Student: A phenylalanine on one of the target's helices sits in the middle of this site. What surrounds it?

The target is a bacterial restriction endonuclease subunit S, possibly a single domain: MSHINDLLNRLCPEGVERRPIGDWADLVRGHSMPKTDFTTTGVGAIHYGQIYTYYGTWTTQTISHVAAETAARLAKVNPGDLIITNTSENLNDVGKAVAWLGPQQIVTGGHASVLKHSQDPKFLAYWFQTPDFALQKRSLATGTKVIDVSAANLTKISVPLPPLDVQRAIADILDTFAKLEAELEAELRSRRAQYRHYRDELFTFREREREREREMGDHG

The starting minibinder is: MDDAEELFEALLSSDDDDSDDVLYVFSKLIEEARKSGNKKLIKKLFKAAIQFVFDYVFNGPVN

Computed backbone of the complex, before any changes:
Amino acid sequence: MSHINDLLNRLCPEGVERRPIGDWADLVRGHSMPKTDFTTTGVGAIHYGQIYTYYGTWTTQTISHVAAETAARLAKVNPGDLIITNTSENLNDVGKAVAWLGPQQIVTGGHASVLKHSQDPKFLAYWFQTPDFALQKRSLATGTKVIDVSAANLTKISVPLPPLDVQRAIADILDTFAKLEAELEAELRSRRAQYRHYRDELFTFREREREREREMGDHG
Amino acid sequence: MDDAEELFEALLSSDDDDSDDVLYVFSKLIEEARKSGNKKLIKKLFKAAIQFVFDYVFNGPVN
């Protein structure tokens, strides 16, 4: 955090400007890509349902592909673009974003929009997970059983945009936590069955926090 | 569980002026939650860390 403070004090002494997405990016709505279009090899493809069920904040690989002929008619996703869902069964999930950081152009389907921008893609993908975004999207979402936030409405979302160096510093910090989350998937598959230490690990952490509170109270 | 809730409450009570200490506590809590396999707590801590970092940078009292 001290590095980010140094950058902010030097680069943003008057604070950080907030700008609506439509002022600095383009949103391109995808076209229908049913799962029957998937092939074992071909052009990488991200289906909006996979954003909810598989992908994290960013990715360099896709689990699905489509034939080149199919990809020609779909929305293109270049390295650094985000894919943002427009449709969900609940308000908390709609507008989930994944940054594409692989080297090839891939494609996406309907119920998702491609965010084309010149900011730091990880910074943006993390920002879309904040309460700030959640609050703004609530006023822009429509529907009851099927919730939709249109590309046009997404352009109205106001984003704080510090200089790129600050964006990268924030993303680097948050990546350390994303790495810890991702390692859970691997550990659950391996031998994380040694949860027999679960209770002891939590008790040890709990007692360190109690000692910290007692030490703070002992400054008479 | 009760222990997980205590850890989460302790994290939220941390002083914003010591932001590196708060980030360290977040990392330790996530590591401990990962060892226990508590996916719900890990996601909650990750969201809290994201919120803390963005609040500190854009709404912090660094003056």

Tutor: That residue is Phe177, with a hydrophobic patch around Phe123 on one side and leucines and glutamates on the other. The binder's second and third helices lie across them. All structures and binding effects here are computed, not measured.

Student: Could binder mutations Ser19 to Asp and Ile30 to Lys weaken the interaction?

Tutor: Yes, they are predicted to. The pose shifts, Asp19 only grazes target Met1, and Lys30 trades target Phe177 and Leu180 for Leu184. A charge may suit that greasy surface poorly, though either mutation could be responsible. The starting design remains the parent.

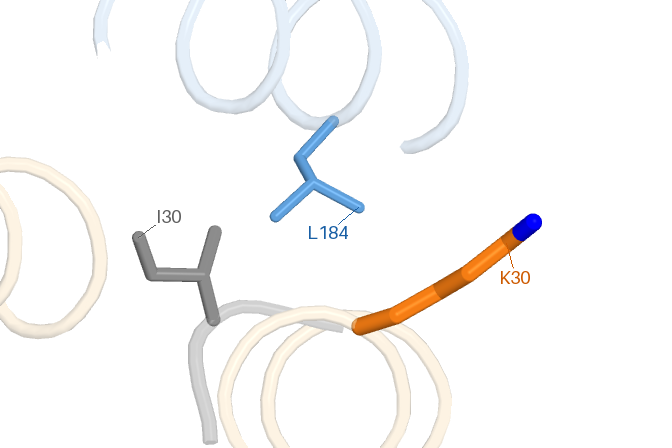
Ile30 to Lys near target Leu184, with the old side chain gray, the new one orange and target residues blue. Throughout, dashed lines are the polar contacts of just the one model drawn; the discussion ignores those that don't recur across predictions.

Student: Do Asp3 to Asn, Leu29 to Phe and Phe54 to Leu hurt or help?

Tutor: They hurt predicted binding badly, leaving no reliable pose. Only Phe54 has steady contacts in the parent, among them target Phe123, Tyr126 and Trp127. Losing its ring is the likeliest cause, but that isn't isolated.

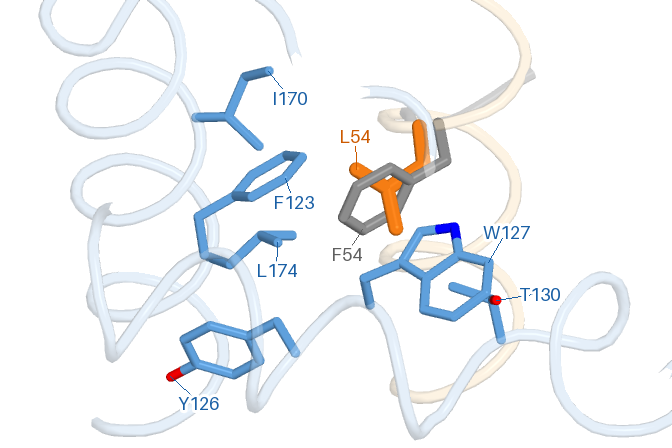
Phe54 to Leu with target Phe123, Tyr126 and Trp127.

Student: Up, down or flat after Lys39 to Asn?

Tutor: Predicted binding is flat, so the parent stays. Asn39 keeps the contact with target Leu188 and adds Leu184, suggesting that lysine's charge is dispensable.

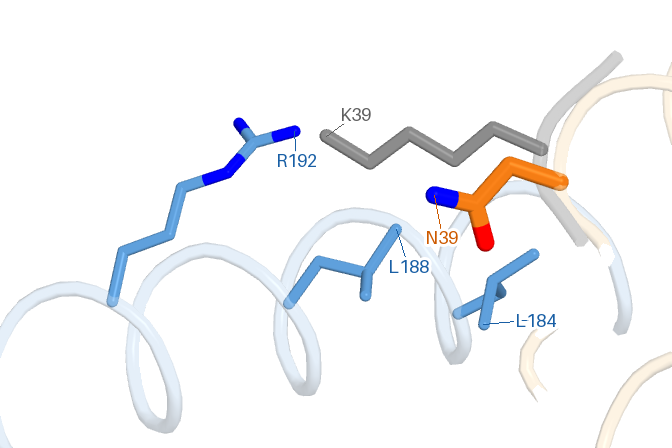
Lys39 to Asn with target Leu184, Leu188 and Arg192.

Student: Is binding enhanced by Ala49 to Gly?

Tutor: No, it is predicted to diminish, and the pose becomes uncertain. Ala49 rests against target Phe177. Glycine removes that methyl group and may also loosen the helix.

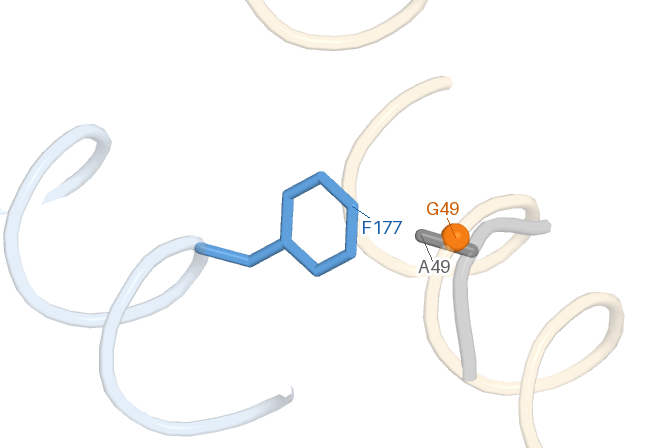
Ala49 to Gly beside target Phe177.

Student: Could Ala10 to His, Tyr56 to Leu and Phe58 to Tyr weaken the interaction?

Tutor: Unlikely; it should stay similar, and the parent stands. The pose shifts, with Leu56 meeting target Ile4 and losing tyrosine's hydrogen bond to Asn5. Tyr58 gives up much of its hydrophobic packing but hydrogen-bonds to target Trp127 and Asp132, so gains and losses may cancel. Position 10 has no steady contact either way.

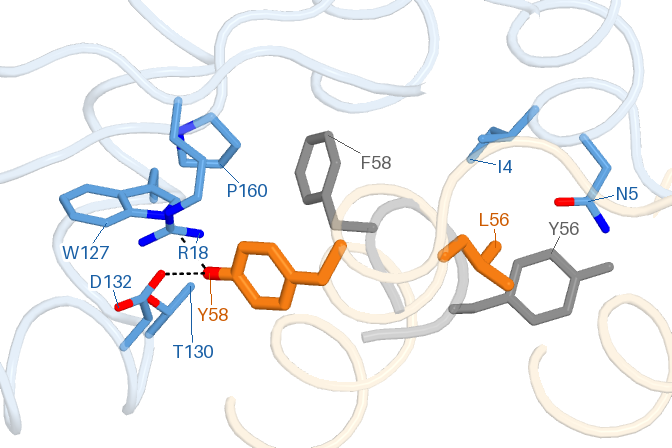
Phe58 to Tyr and Tyr56 to Leu with target Ile4, Asn5, Trp127 and Asp132.

Student: Does Asp20 to Leu hurt or help?

Tutor: It hurts in the prediction, and no dependable pose emerges. Asp20 hydrogen-bonds to the backbone of target Met1. Leucine's side chain cannot, so this end of the helix probably loses an anchor.

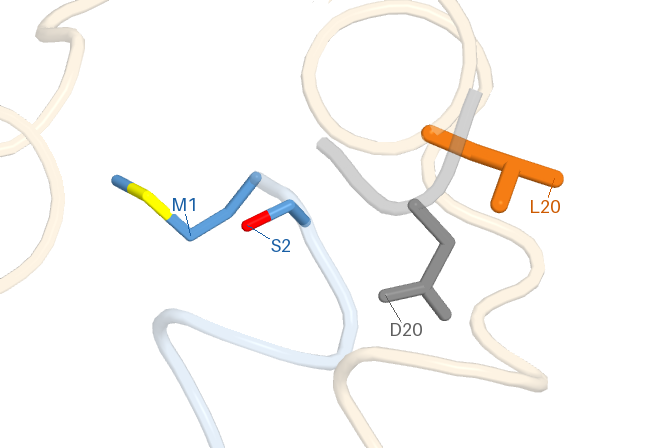
Asp20 to Leu near target Met1 and Ser2.

Student: Which way does binding go after Ile42 to Val?

Tutor: Up, as modelled, and this mutant becomes the parent. Valine still touches target Glu181 and Leu184, while binder Arg34 gains Leu180 and Lys39 gains Glu185. The smaller side chain may let its neighbors settle closer.

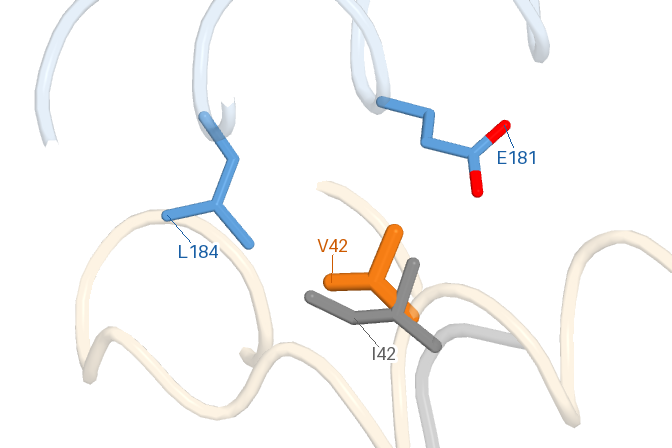
Ile42 to Val with target Glu181 and Leu184.

Student: Does Phe46 to Val enhance binding?

Tutor: Yes, predicted binding is enhanced, and it carries forward. Phenylalanine touches target Tyr126, Phe177, Ala178 and Glu181, whereas valine keeps only Phe177. The contacts don't explain the gain; perhaps the ring crowds this spot.

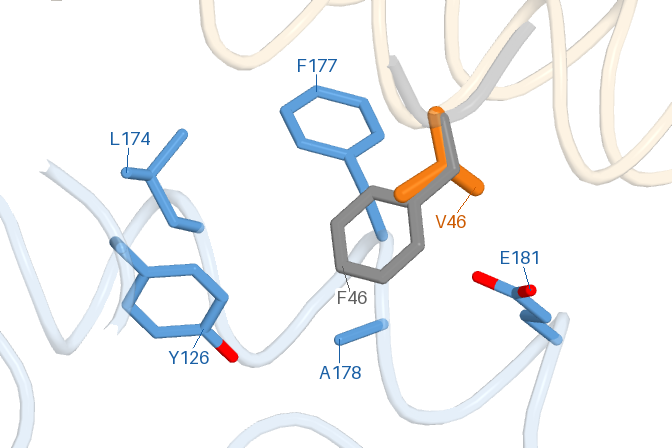
Phe46 to Val with target Tyr126, Phe177, Ala178 and Glu181.

Student: Could Lys39 to Leu with Val57 to Asn weaken the interaction?

Tutor: Unlikely; they should strengthen it, and both join the parent. Leu39 forfeits a salt bridge to target Glu185, but ends a like-charge approach to Arg192 and lies against Leu184 and Leu188. Asn57 keeps target Leu8 and Ile170 while losing Ile4. Leucine seems well matched to its leucine neighbors, but the credit can't be divided.

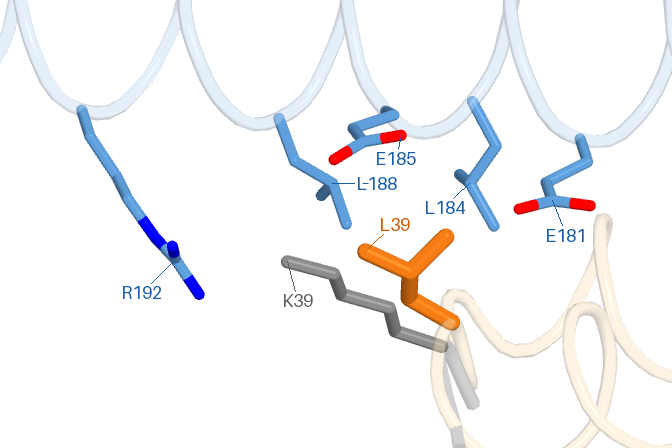
Lys39 to Leu with target Leu184, Glu185, Leu188 and Arg192.

Student: Do Asn57 to Gly and Phe58 to Tyr help or hurt?

Tutor: They hurt greatly, by prediction. Gly57 only brushes target Leu8, and both positions lose Ile170. Since Tyr58 is tolerated in the earlier combination, I suspect glycine's missing side chain and flexibility, although the context differs.

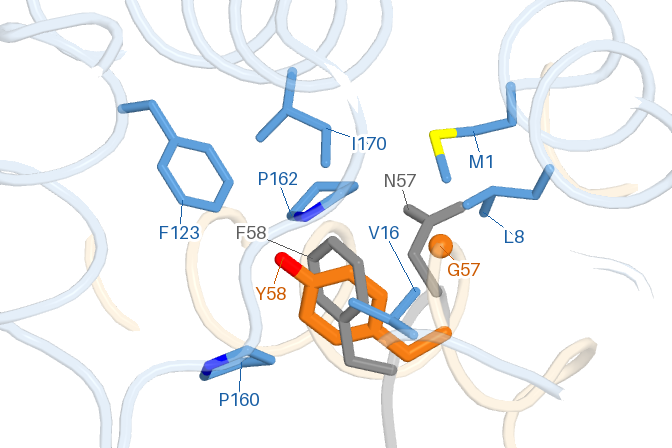
Asn57 to Gly and Phe58 to Tyr with target Leu8, Phe123, Pro160 and Ile170.

Student: Up, down or flat for Ser27 to Arg?

Tutor: Flat in the model, so it isn't kept. Serine hardly reaches target Phe177, while the longer arginine hydrogen-bonds to Thr176. Binder Leu23 loses target Ile173, which may offset that.

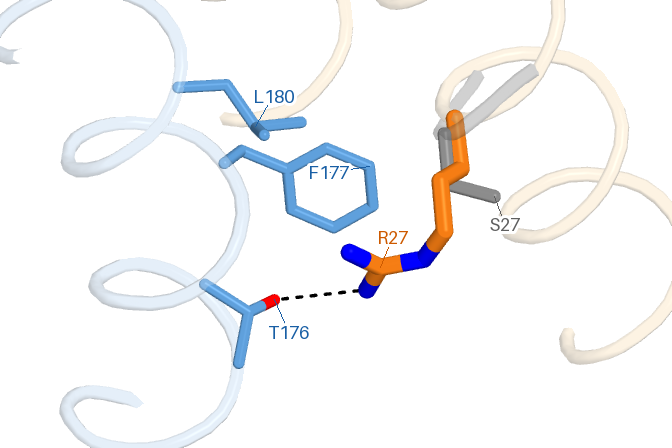
Ser27 to Arg with target Thr176, Phe177 and Leu180.

Student: Is binding enhanced by Leu23 to Pro, Val46 to Leu and Asn57 to Glu?

Tutor: No, it is predicted to fall sharply. Pro23 loses target Met1 and Phe177, and proline tends to disrupt helices. Leu46 restores contacts with target Ala178 and Glu181, while Glu57 swaps the hydrophobic Leu8 and Ile170 for Ile4 and hydrogen bonds to Ser2 and Asn5. Any of them could contribute.

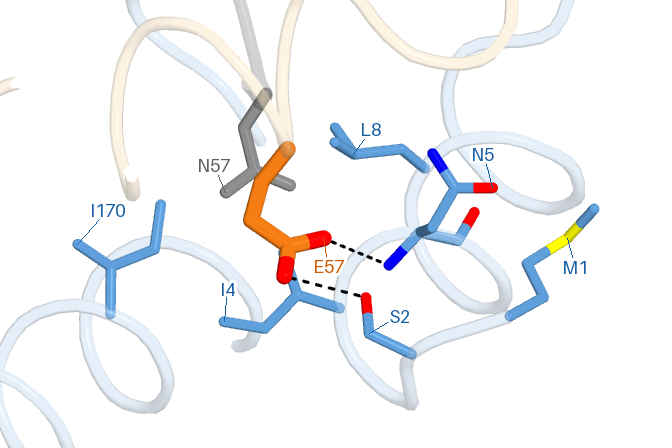
Asn57 to Glu with target Ser2, Ile4, Asn5, Leu8 and Ile170.

Student: Could Leu23 to Tyr, Val46 to Glu and Tyr56 to Ile weaken the interaction?

Tutor: Yes, probably by a lot. Tyr23 loses target Phe177, and Ile56 loses Met1 and the hydrogen bond to Asn5. Glu46 sits near target Glu181, whose salt bridge with binder Lys43 disappears. Charge repulsion is plausible, but so is lost packing.

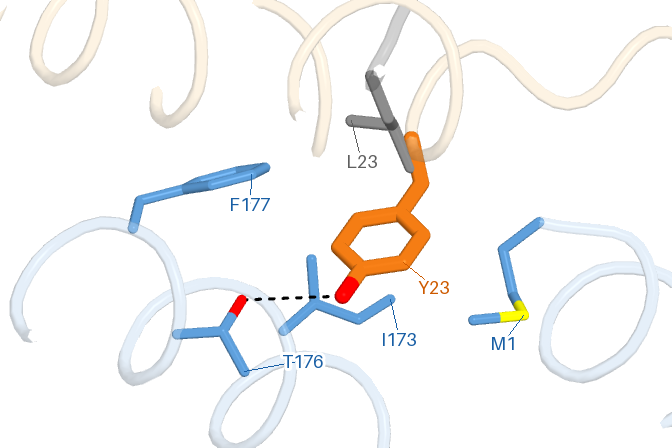
Leu23 to Tyr with target Met1, Ile173 and Phe177.

Student: Do Leu7 to Glu, Ser27 to Arg and Ala49 to Val hurt or help?

Tutor: They help predicted binding, giving a new parent. Arg27 hydrogen-bonds to target Thr176 and leans on Phe177. Val49 meets that ring with more bulk than alanine, while binder Phe26 and Val46 lose it. Position 7 has no steady contact. Arg27 alone is neutral, so Val49 is a reasonable but unproven source of the gain.

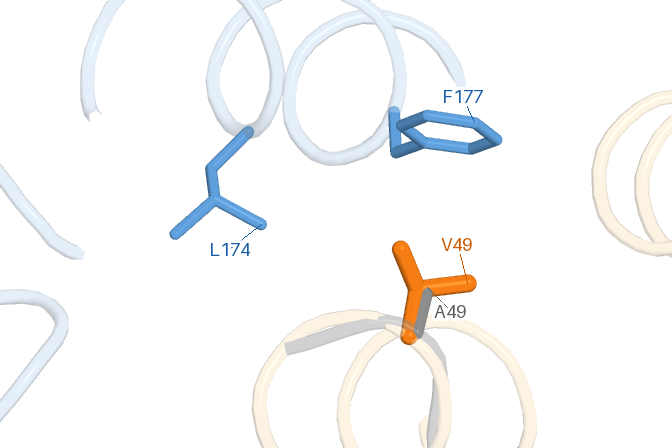
Ala49 to Val with target Leu174 and Phe177.

Student: Where does Asn38 to Asp take binding?

Tutor: It is expected to stay flat. Either residue in this binder loop only skims target Leu184, so the new charge probably has little to act on.

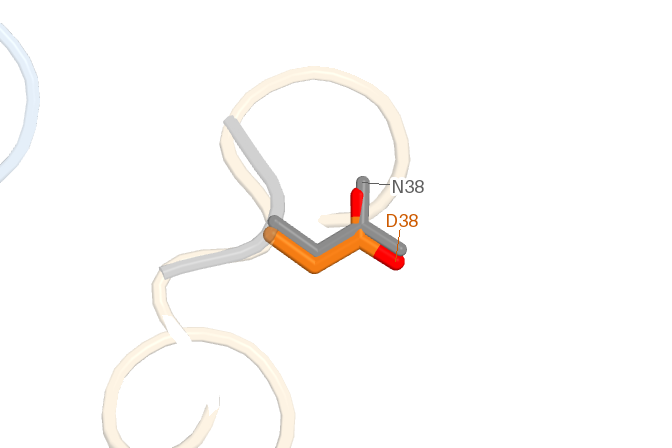
Asn38 to Asp, with no target residue close enough to draw.

Student: Do Arg34 to Lys and Gln51 to Ala enhance binding?

Tutor: No, predicted binding is essentially unaltered. Lys34 loses a hydrogen bond to the backbone of target Leu180 but keeps the salt bridge to Glu183, and Ala51 still touches Pro131. The shorter side chains apparently suffice.

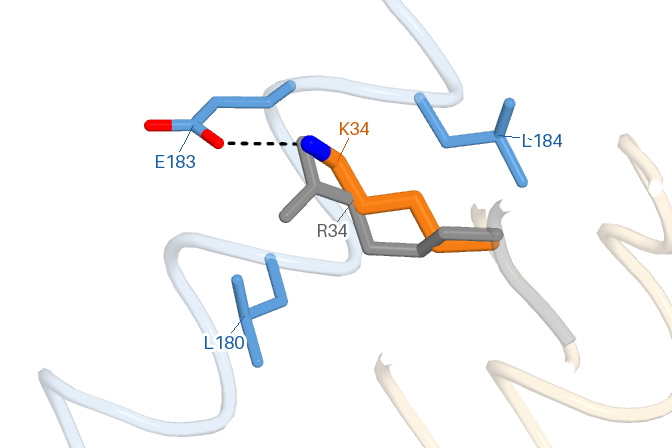
Arg34 to Lys with target Leu180, Glu183 and Leu184.

Student: Could Glu31 to Met weaken the interaction?

Tutor: Unlikely; it should stay similar, and the parent is unchanged. Methionine packs against target Leu180, which glutamate scarcely reaches, but binder Arg34 loses its hydrogen bond there. That may be an even trade.

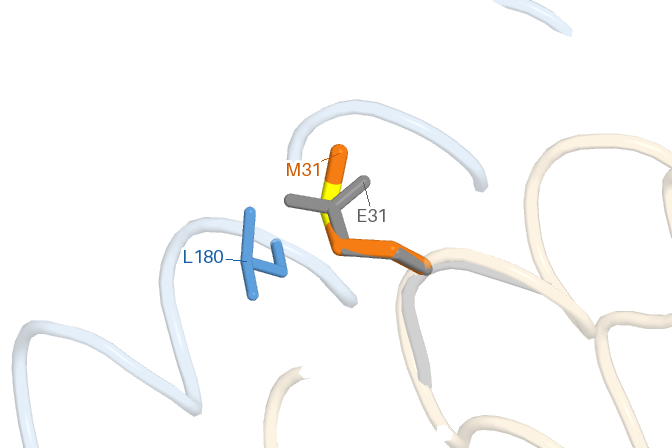
Glu31 to Met beside target Leu180.

Student: Which design is best overall?

Tutor: The current parent, carrying Glu7, Arg27, Leu39, Val42, Val46, Val49 and Asn57. It is predicted to bind far better than the start, with a confidently modelled interface.

Its sequence is: MDDAEEEFEALLSSDDDDSDDVLYVFRKLIEEARKSGNLKLVKKLVKAVIQFVFDYNFNGPVN

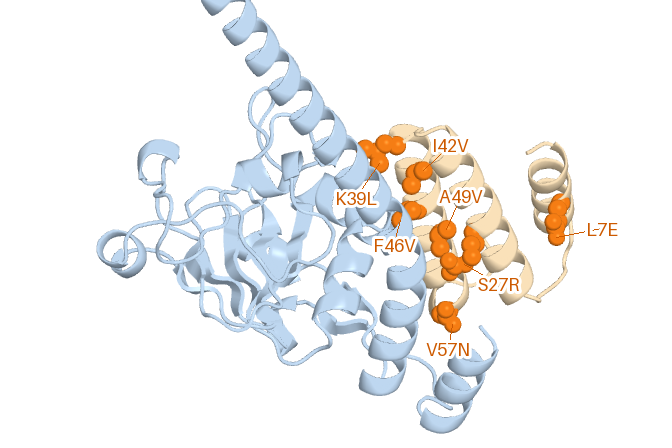
The final complex, target pale blue and binder pale orange, with side chains that differ from the start as orange spheres.

Student: What does this target want from a binder?

Tutor: The predictions favor surrounding target Phe177 with aliphatic side chains, binder Leu23, Ile30 and Val49, with Arg27 alongside. They favor keeping the rings of binder Phe54 and Phe58 in the patch around target Phe123, and Asp20 bonded to the backbone of target Met1. Valine beats the larger originals at binder positions 42 and 46. Binder Leu39 fits among the target's leucines, while positive residues at 34 and 43 pair with its glutamates.

They disfavor glycine at binder position 49 and leucine at 20. With less certainty, because these come in combinations, they also argue against proline or tyrosine at 23, lysine at 30, glutamate at 46, leucine at 54, and glycine or glutamate at 57.